Mutations in an antibody Fv against a Bacteroidota response regulatory domain-containing protein

Target, a response regulatory domain-containing protein from Bacteroidota: MKTIKNMTLIDDDDIFVFLTKKAIESTSLVELIRVFGNGLDAINFLKEHREDLNALPEIILLDLSMPIMDGWQFLDQFTTLAPKIDKKITIYICSSSISPSDVELAKKNNLVSDYIIKPITKEKLIDLLKNIIEEI

Starting Fv, numbered sequentially along each chain: VH: QVQLVESGGGVVQPGRSLRLSCAASGFTSSNSVMHWIRQSPGKGLEWVAIIDDQRGINYYADSVKGRFTISRDNSKNTLYLQMNSLRAEDTAVYYCAKEFRTRRTLQLGYDVWGQGTTVTVSS VL: DIQMTQSPSTLSTSVGDRVTITCRASQSVLGFLAWYQQKPGKAPKLLIYKADILESGVPSRFSGSGSGTEFTLTISSLQPDDFATYYCQQRFDDFTFGQGTKLEIK

The two are predicted to dock like this:
Amino acid sequence: MKTIKNMTLIDDDDIFVFLTKKAIESTSLVELIRVFGNGLDAINFLKEHREDLNALPEIILLDLSMPIMDGWQFLDQFTTLAPKIDKKITIYICSSSISPSDVELAKKNNLVSDYIIKPITKEKLIDLLKNIIEEI
Amino acid sequence: QVQLVESGGGVVQPGRSLRLSCAASGFTSSNSVMHWIRQSPGKGLEWVAIIDDQRGINYYADSVKGRFTISRDNSKNTLYLQMNSLRAEDTAVYYCAKEFRTRRTLQLGYDVWGQGTTVTVSS
Amino acid sequence: DIQMTQSPSTLSTSVGDRVTITCRASQSVLGFLAWYQQKPGKAPKLLIYKADILESGVPSRFSGSGSGTEFTLTISSLQPDDFATYYCQQRFDDFTFGQGTKLEIK
Repeated sequence: MKTIKNMTLIDDDDIFVFLTKKAIESTSLVELIRVFGNGLDAINFLKEHREDLNALPEIILLDLSMPIMDGWQFLDQFTTLAPKIDKKITIYICSSSISPSDVELAKKNNLVSDYIIKPITKEKLIDLLKNIIEEI
Repeated sequence: QVQLVESGGGVVQPGRSLRLSCAASGFTSSNSVMHWIRQSPGKGLEWVAIIDDQRGINYYADSVKGRFTISRDNSKNTLYLQMNSLRAEDTAVYYCAKEFRTRRTLQLGYDVWGQGTTVTVSS
Repeated sequence: DIQMTQSPSTLSTSVGDRVTITCRASQSVLGFLAWYQQKPGKAPKLLIYKADILESGVPSRFSGSGSGTEFTLTISSLQPDDFATYYCQQRFDDFTFGQGTKLEIK
């Protein structure tokens, strides 16, 4: 059975991060979970490891509202970085925002696979992970 | 006025069971992430359990996993902690606590605590 | 399991002093740290969340700093109401608390 080897959470909400990590760990579908509390630390990590395919994530769950560098600013930086990375990185926005403009901007971004409104249930998270594994 | 009131503490022998209650008023507790935290003279503050109805997840500290169950009765706006197979080291003041909530700030700490209820496990 | 170590365990101090309490994590907790104040016979009170943001109603003489594994709570000019026990709590994994720092009157 295939697994996701590397998943990254970019979110400054400690309860969301804690409960999401616990839900993921309970599935045994993900081998490594890395967390960043803002977009700047996350994008710097990706830039530093752009040639280290084992360190790079297969999936990013990205929050929009964060300090220092928000999710939209992260996506702008990642748009420049993505062509330089020889690995498919799937991005899901996971946000409490129900703003129609945020949803529309996400739909227009080719690097974003889906917009998920928080809170995400354990069942939906498992379905997401299984769909990604099937596409590998 | 947001308030939490614990009850159900007492003196019990090791191996027995006890159920704590936490009555919430001034807010709908099922819309909030809720915790149980305990405090003893020897160990200080110790997180015990978390419940998040919206995410459908309950979680427990390793020290109580398998023995304690957190639950909520929404019709009574009341949080429970069922404590089975009690041990001397479970002796503590037990608090229920509500995660901090603002319109712009994520849930990042306990802004409302009850007064606590004392559990003593002693032969 | 992330262990939180506070120092000092007890601090004798005087009104008007600048007080610094440190909290160290056994591994990175990012900025997911809260500070609480507790007075005898009462429940803890949230002072600071996300390492450096003051809770509403907390006096500006309190401040927090740090990230990763090292965190500091500072009281710039200690007031009589500040004699209490202070706890840090990491909120990255299993919500562990430090053992506490008791501020006592010198």

All structures and outcomes were computed, not measured, with each effect judged by comparing predicted interfaces.

1. VL F92->T replaced a CDR-L3 residue that lay against target V35 and made a backbone hydrogen bond to target K21. In this model, the mutation appeared to leave the Fv far worse at binding, and the starting design remained the parent. No reliable complex emerged. Threonine was probably too small to cover the hydrophobic surface that the ring had reached.

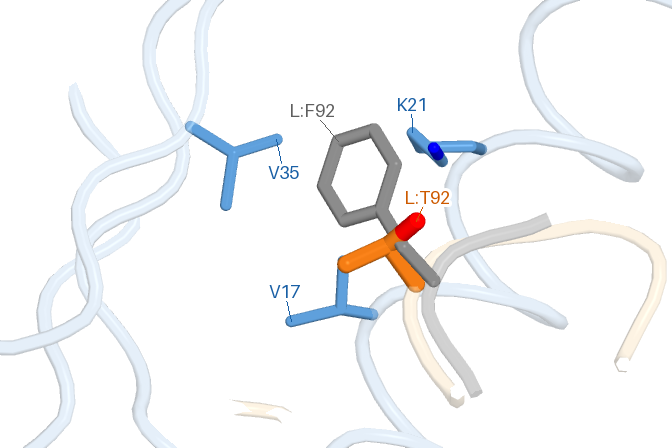
VL F92->T overlaid on the parent's pose near target V17, K21 and V35, with the old side chain gray, the new one orange and target residues blue. In every panel, a dashed line is a polar contact in that particular model; a bond that most other predictions lack is treated as absent in the text.

2. VL F32->N changed a CDR-L1 ring that rested on target D12, D14 and V17. Relative to the parent, it was predicted to be strongly detrimental to binding and was dropped. The Fv could not be placed with confidence. A small amide presumably could not replace a broad ring spanning the acidic loop and the adjoining helix.

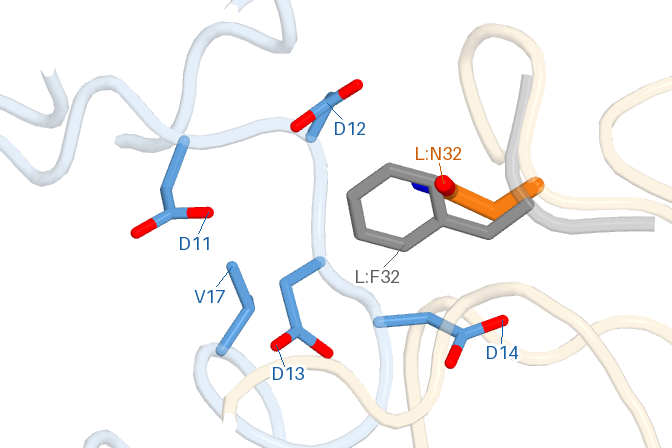
VL F32->N on the parent's pose, with target D12, D14 and V17.

3. VH F100->N altered a CDR-H3 residue with no consistent target contact. Applied to the parent, it yielded a tighter predicted binder and was carried forward. The asparagine made no consistent contact either, so the contacts did not explain the gain.

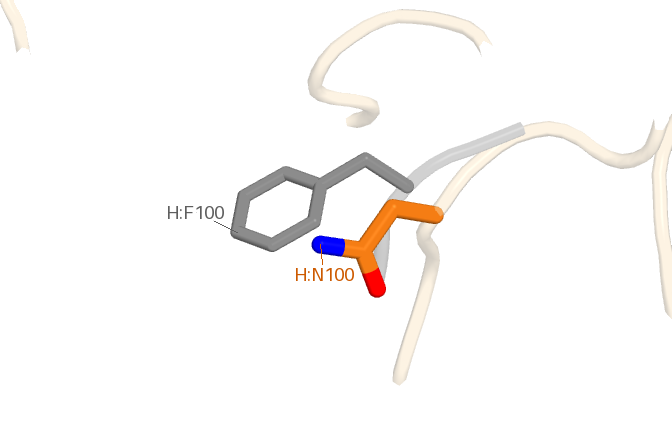
VH F100->N, with no target residue near enough to draw.

4. VH E99->V and VL D94->F replaced two acids, the first touching target I15 and the second forming a salt bridge with target K22. As modelled, the pair left the Fv much worse at binding, and the parent stood. There was no trustworthy pose to inspect. Losing the salt bridge or disturbing the base of CDR-H3 could each have contributed.

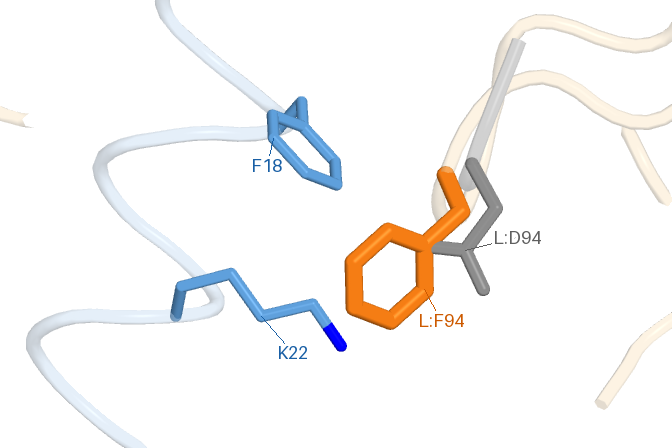
VL D94->F beside target F18 and K22.

5. VH N58->T in CDR-H2 and VH L108->Y in CDR-H3 changed residues that had no steady hold on the target. Together they were predicted to benefit binding, and this design became the parent. VH Y108 lay against target D13 and D14, while VH T58 made no regular contact. Elsewhere, VH I50 gained target F18 and VH Y59 gained target L19, which VH D52 lost. VH R55 moved from target F16 and L19 to T121. A polar aromatic ring plausibly suited the acidic patch, but neither mutation was tested alone.

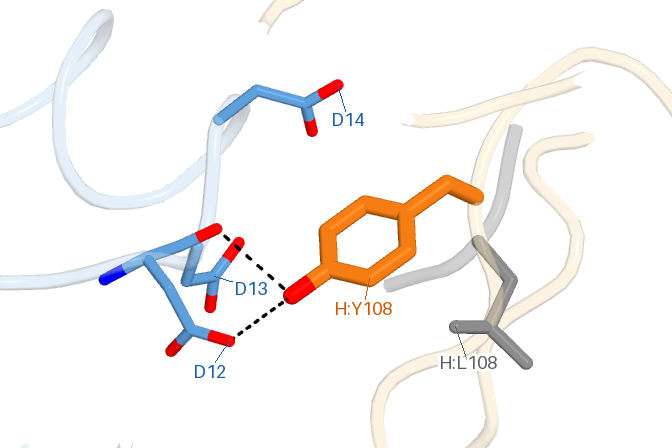
VH L108->Y beside target D12, D13 and D14.

6. VH H35->V, VL F32->P and VL F95->M came together. The histidine had grazed target I15, VL F32 had covered target D12, D14 and V17, and VL F95 had met target I15 and F18. The combination yielded a far looser predicted binder and was discarded. No dependable pose was found. Removing two interface rings was a likely cause, consistent with design 2, and proline may also have distorted CDR-L1.

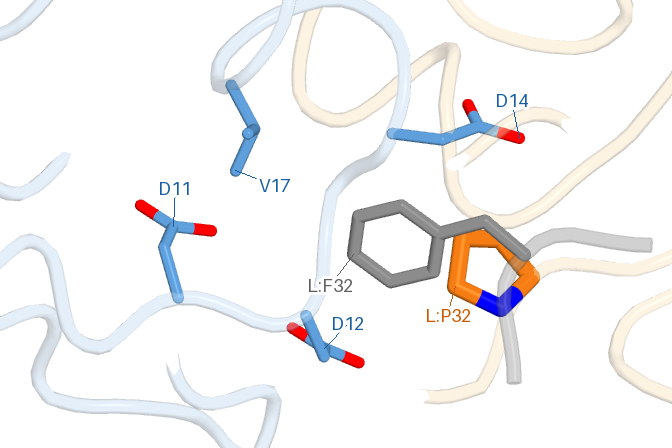
VL F32->P on the parent's pose, with target D11, D12, D14 and V17.

7. VL L30->Q replaced a leucine against target V35 and F36, and VL D94->F removed a salt bridge to target K22. In this model, the Fv appeared worse at binding, so the parent was retained. VL Q30 hydrogen-bonded to the backbone of target V35, and VL F94 leaned on target F18 and K22. VL F32 added target V35 and G37, and VH D52 regained target L19. These contacts apparently did not repay the lost charge pair and leucine packing. The milder loss suggested that VL D94->F alone did not account for design 4.

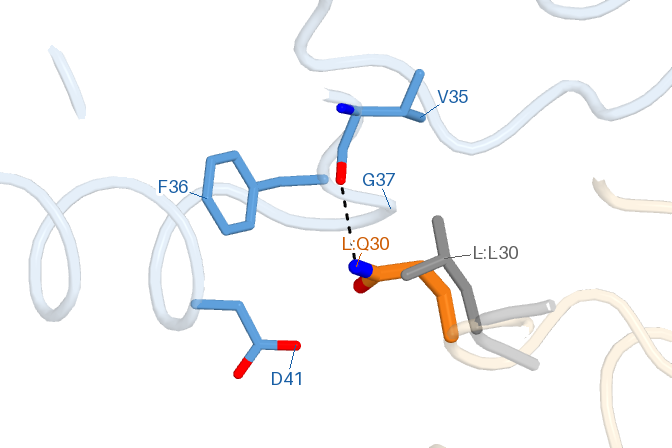
VL L30->Q beside target V35, F36, G37 and D41.

8. VL E55->Q removed a charge from a CDR-L2 position that did not regularly meet the target. It was predicted to be roughly neutral for binding and was not kept. The glutamine also found no partner, so this charge probably mattered little to the interface.

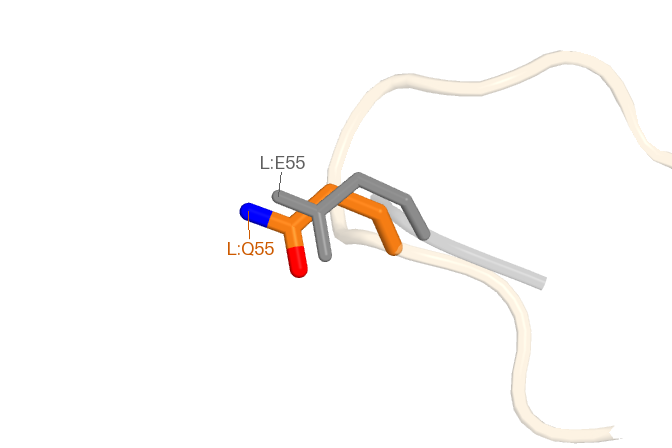
VL E55->Q, with no target residue within drawing range.

9. VH R55->G, VH R101->L and VL D93->E were combined. VH R55 had touched target T121, VH R101 had paired with target D13 while resting on I15, and VL D93 had formed a salt bridge with target K22. The result was a much looser predicted binder, which was set aside. VH G55 and L101 made no lasting contacts, and VL E93 only brushed target K22. The pose shifted: VH I50 and I57 met target L19 and VH R104 met target D13, while VH I50, VH Y59 and VL L30 lost target F18, L19 and V35, respectively. The broken salt bridges probably contributed, though no mutation was isolated.

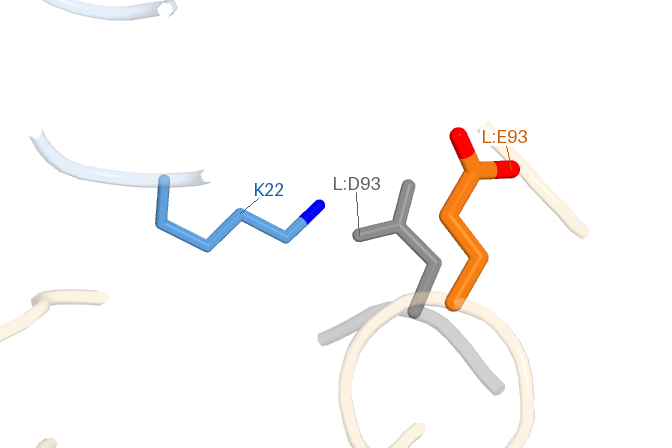
VL D93->E near target K22, with the parent overlaid on the new pose.

10. VH L106->I changed a CDR-H3 residue that skimmed target D12 and D13. The modelled Fv appeared no better or worse at binding, and the parent stayed. Isoleucine settled against target D13, but a hydrocarbon side chain presumably had little to offer a carboxylate.

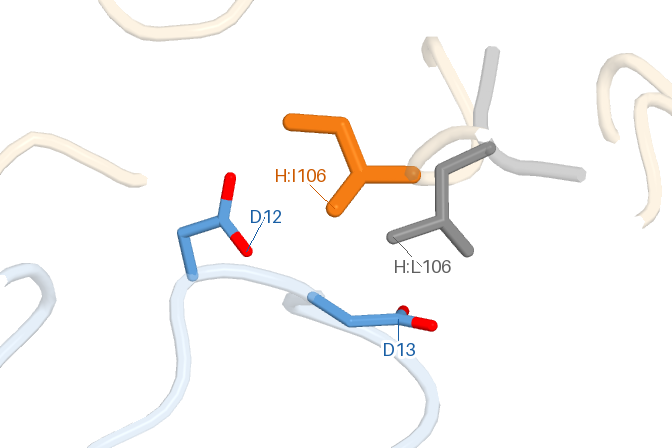
VH L106->I beside target D12 and D13.

11. VH H35->Q, VH R104->K and VL D94->G changed, respectively, a glancing contact with target I15, a residue without a steady partner, and a salt bridge to target K22. The set was predicted to be highly detrimental to binding and was dropped. The Fv's placement was uncertain. As in designs 4 and 7, removing VL D94 accompanied a loss, though again alongside other mutations.

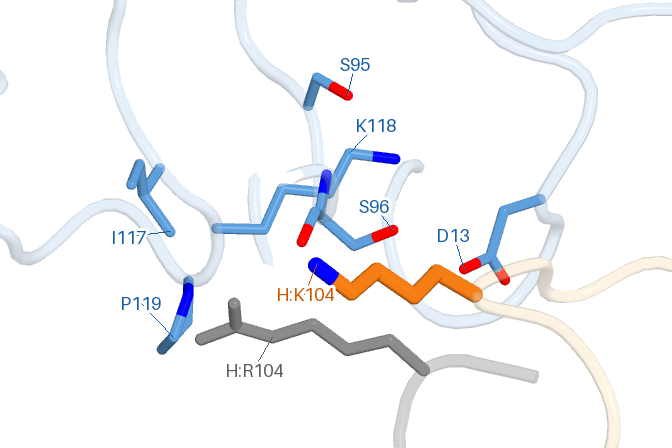
VH R104->K on the parent's pose, with target D13, S96, K118 and P119.

12. VH R101->Y replaced the arginine on target D13 and I15, and VL F95->V replaced the ring on target I15 and F18. They yielded a far looser binder in the prediction, leaving the parent in place. No convincing complex formed. Tyrosine could not supply the salt bridge, and valine probably left the hydrophobic helix face poorly covered.

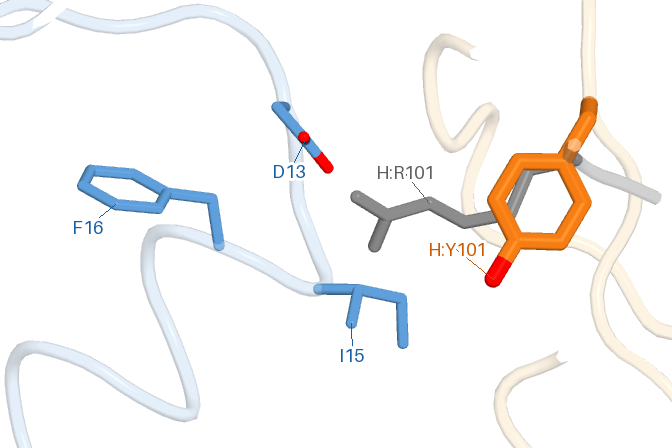
VH R101->Y on the parent's pose, with target D13, I15 and F16.

13. VH D52->N, VH R55->L and VH Y108->F changed residues that had, respectively, grazed target L19, touched T121, and lain against D13 and D14. In this model, binding appeared about unchanged, and none was kept. VH N52 rested on target L19, VH L55 still met target T121, and VH F108 retained target D14. Unless opposing effects cancelled, neither the arginine's charge nor the tyrosine's hydroxyl was essential in this parent.

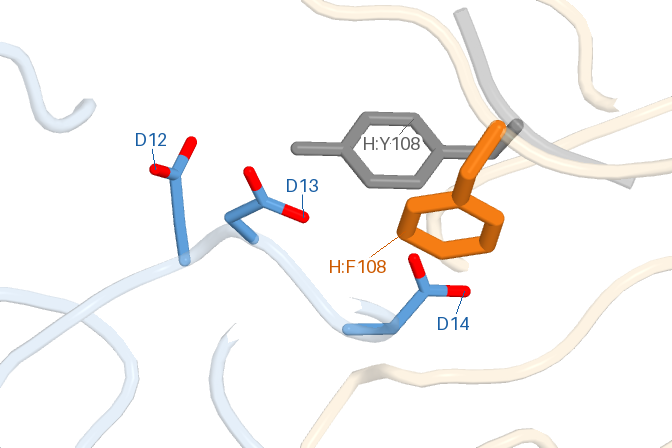
VH Y108->F beside target D12, D13 and D14.

14. VH R104->K, VH L106->Q and VH D111->G all fell in CDR-H3. The leucine had lightly touched target D12 and D13, and the others had no persistent contact. The set was predicted to be beneficial for binding, and this design became the parent. VH Q106 hydrogen-bonded to target S65, while VH K104 and G111 stayed without steady partners. VL K50 gained a hydrogen bond to the backbone of target D12, and VL L30 lost target F36. An amide may have suited this polar edge better than leucine or isoleucine, and removing an acid may have eased approach to the acidic loop. The contributions were not separated.

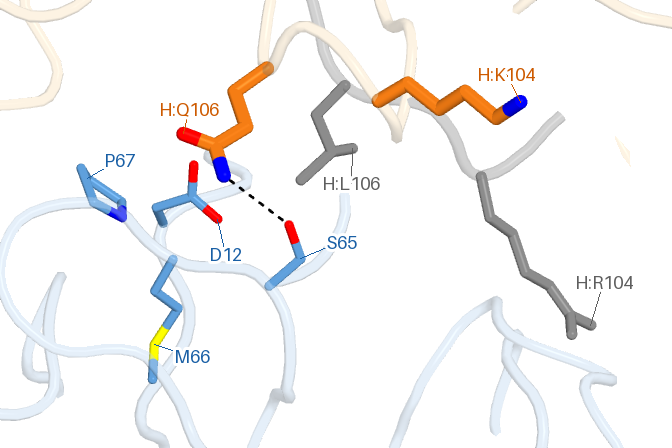
VH L106->Q and VH R104->K with target D12, S65, M66 and P67, the parent overlaid on the new pose.

15. VH R101->S and VH Y108->I replaced the arginine that paired with target D13 and touched I15, and the tyrosine that now covered target D12 and D13 and hydrogen-bonded to D12. The pair yielded a looser predicted binder and was not kept. Neither new residue held a contact. VH Q106 left target S65 to hydrogen-bond with D12 and touch D13, and VH Q107 reached target I15. VL K50 lost its hydrogen bond to the target D12 backbone, and VH E99 no longer sat close to target D14. The glutamines seemed to compensate only partly for the lost side chains.

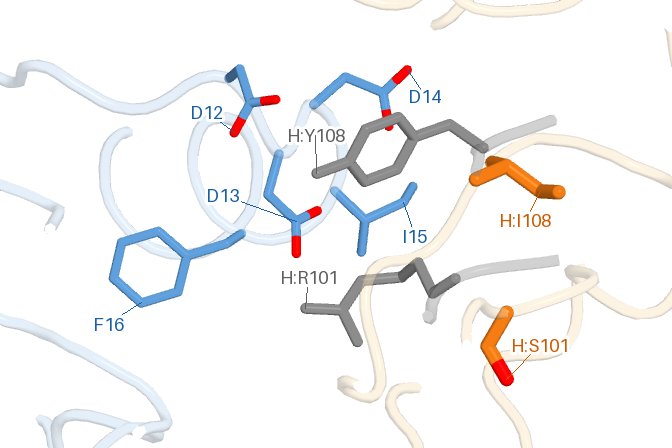
VH Y108->I and VH R101->S beside target D12, D13, D14 and I15.

16. VH E99->R reversed the charge of a residue that rested on target I15, close to the like-charged target D14. In this model, it appeared to leave the Fv far worse at binding, and the parent stood. VH R99 formed a salt bridge with target D13, but VH R101 lost target I15, and the hydrogen bonds from VH Q106 to target S65 and VL K50 to the target D12 backbone disappeared. The longer side chain probably displaced its neighbors, at a cost greater than the new charge pair returned.

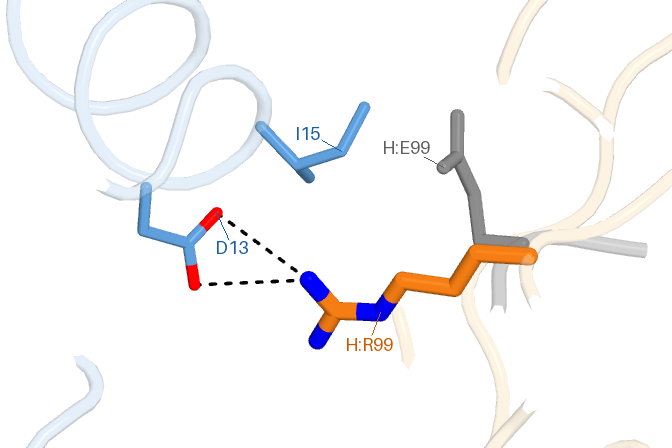
VH E99->R beside target D13 and I15.

Design 14 was the best overall, with a confidently modelled interface and far better predicted binding than the start. It carried VH N58->T, F100->N, R104->K, L106->Q, L108->Y and D111->G, with VL unchanged.

Final Fv: VH: QVQLVESGGGVVQPGRSLRLSCAASGFTSSNSVMHWIRQSPGKGLEWVAIIDDQRGITYYADSVKGRFTISRDNSKNTLYLQMNSLRAEDTAVYYCAKENRTRKTQQYGYGVWGQGTTVTVSS VL: DIQMTQSPSTLSTSVGDRVTITCRASQSVLGFLAWYQQKPGKAPKLLIYKADILESGVPSRFSGSGSGTEFTLTISSLQPDDFATYYCQQRFDDFTFGQGTKLEIK

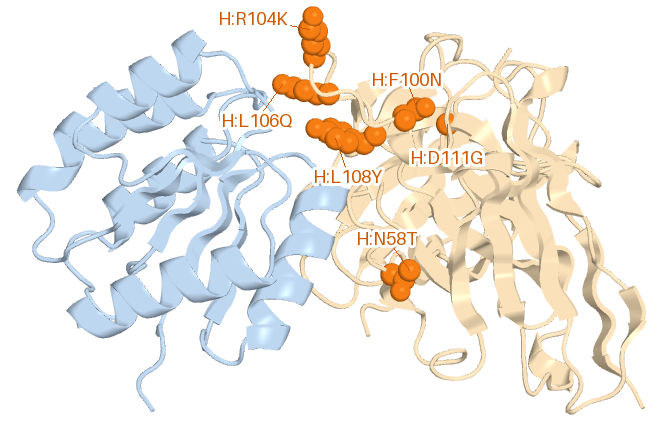
The final complex, with the target pale blue, the Fv pale orange and side chains that differ from the start as orange spheres.

The predictions favored a binder that covered the target's hydrophobic surface and matched the charges on either side. Aromatic rings suited VL F32, over target D12, D14 and V17, and VL F92, against target V35, and single mutations supported both. Combined mutations also pointed to keeping VL F95 on target I15 and F18, and acids at VL D93 and D94 facing target K22. The target's acidic D12 to D14 stretch was met by positive charges at VL K50, VH R101 and VL R91 and a ring at VH 108, with a hydrogen-bonding amide at VH 106 reaching nearby target S65.

The predictions disfavored replacing the interface rings with nonaromatic residues, giving up the salt bridges to target D13 and K22, and placing arginine at VH 99, even though its charge complemented the target.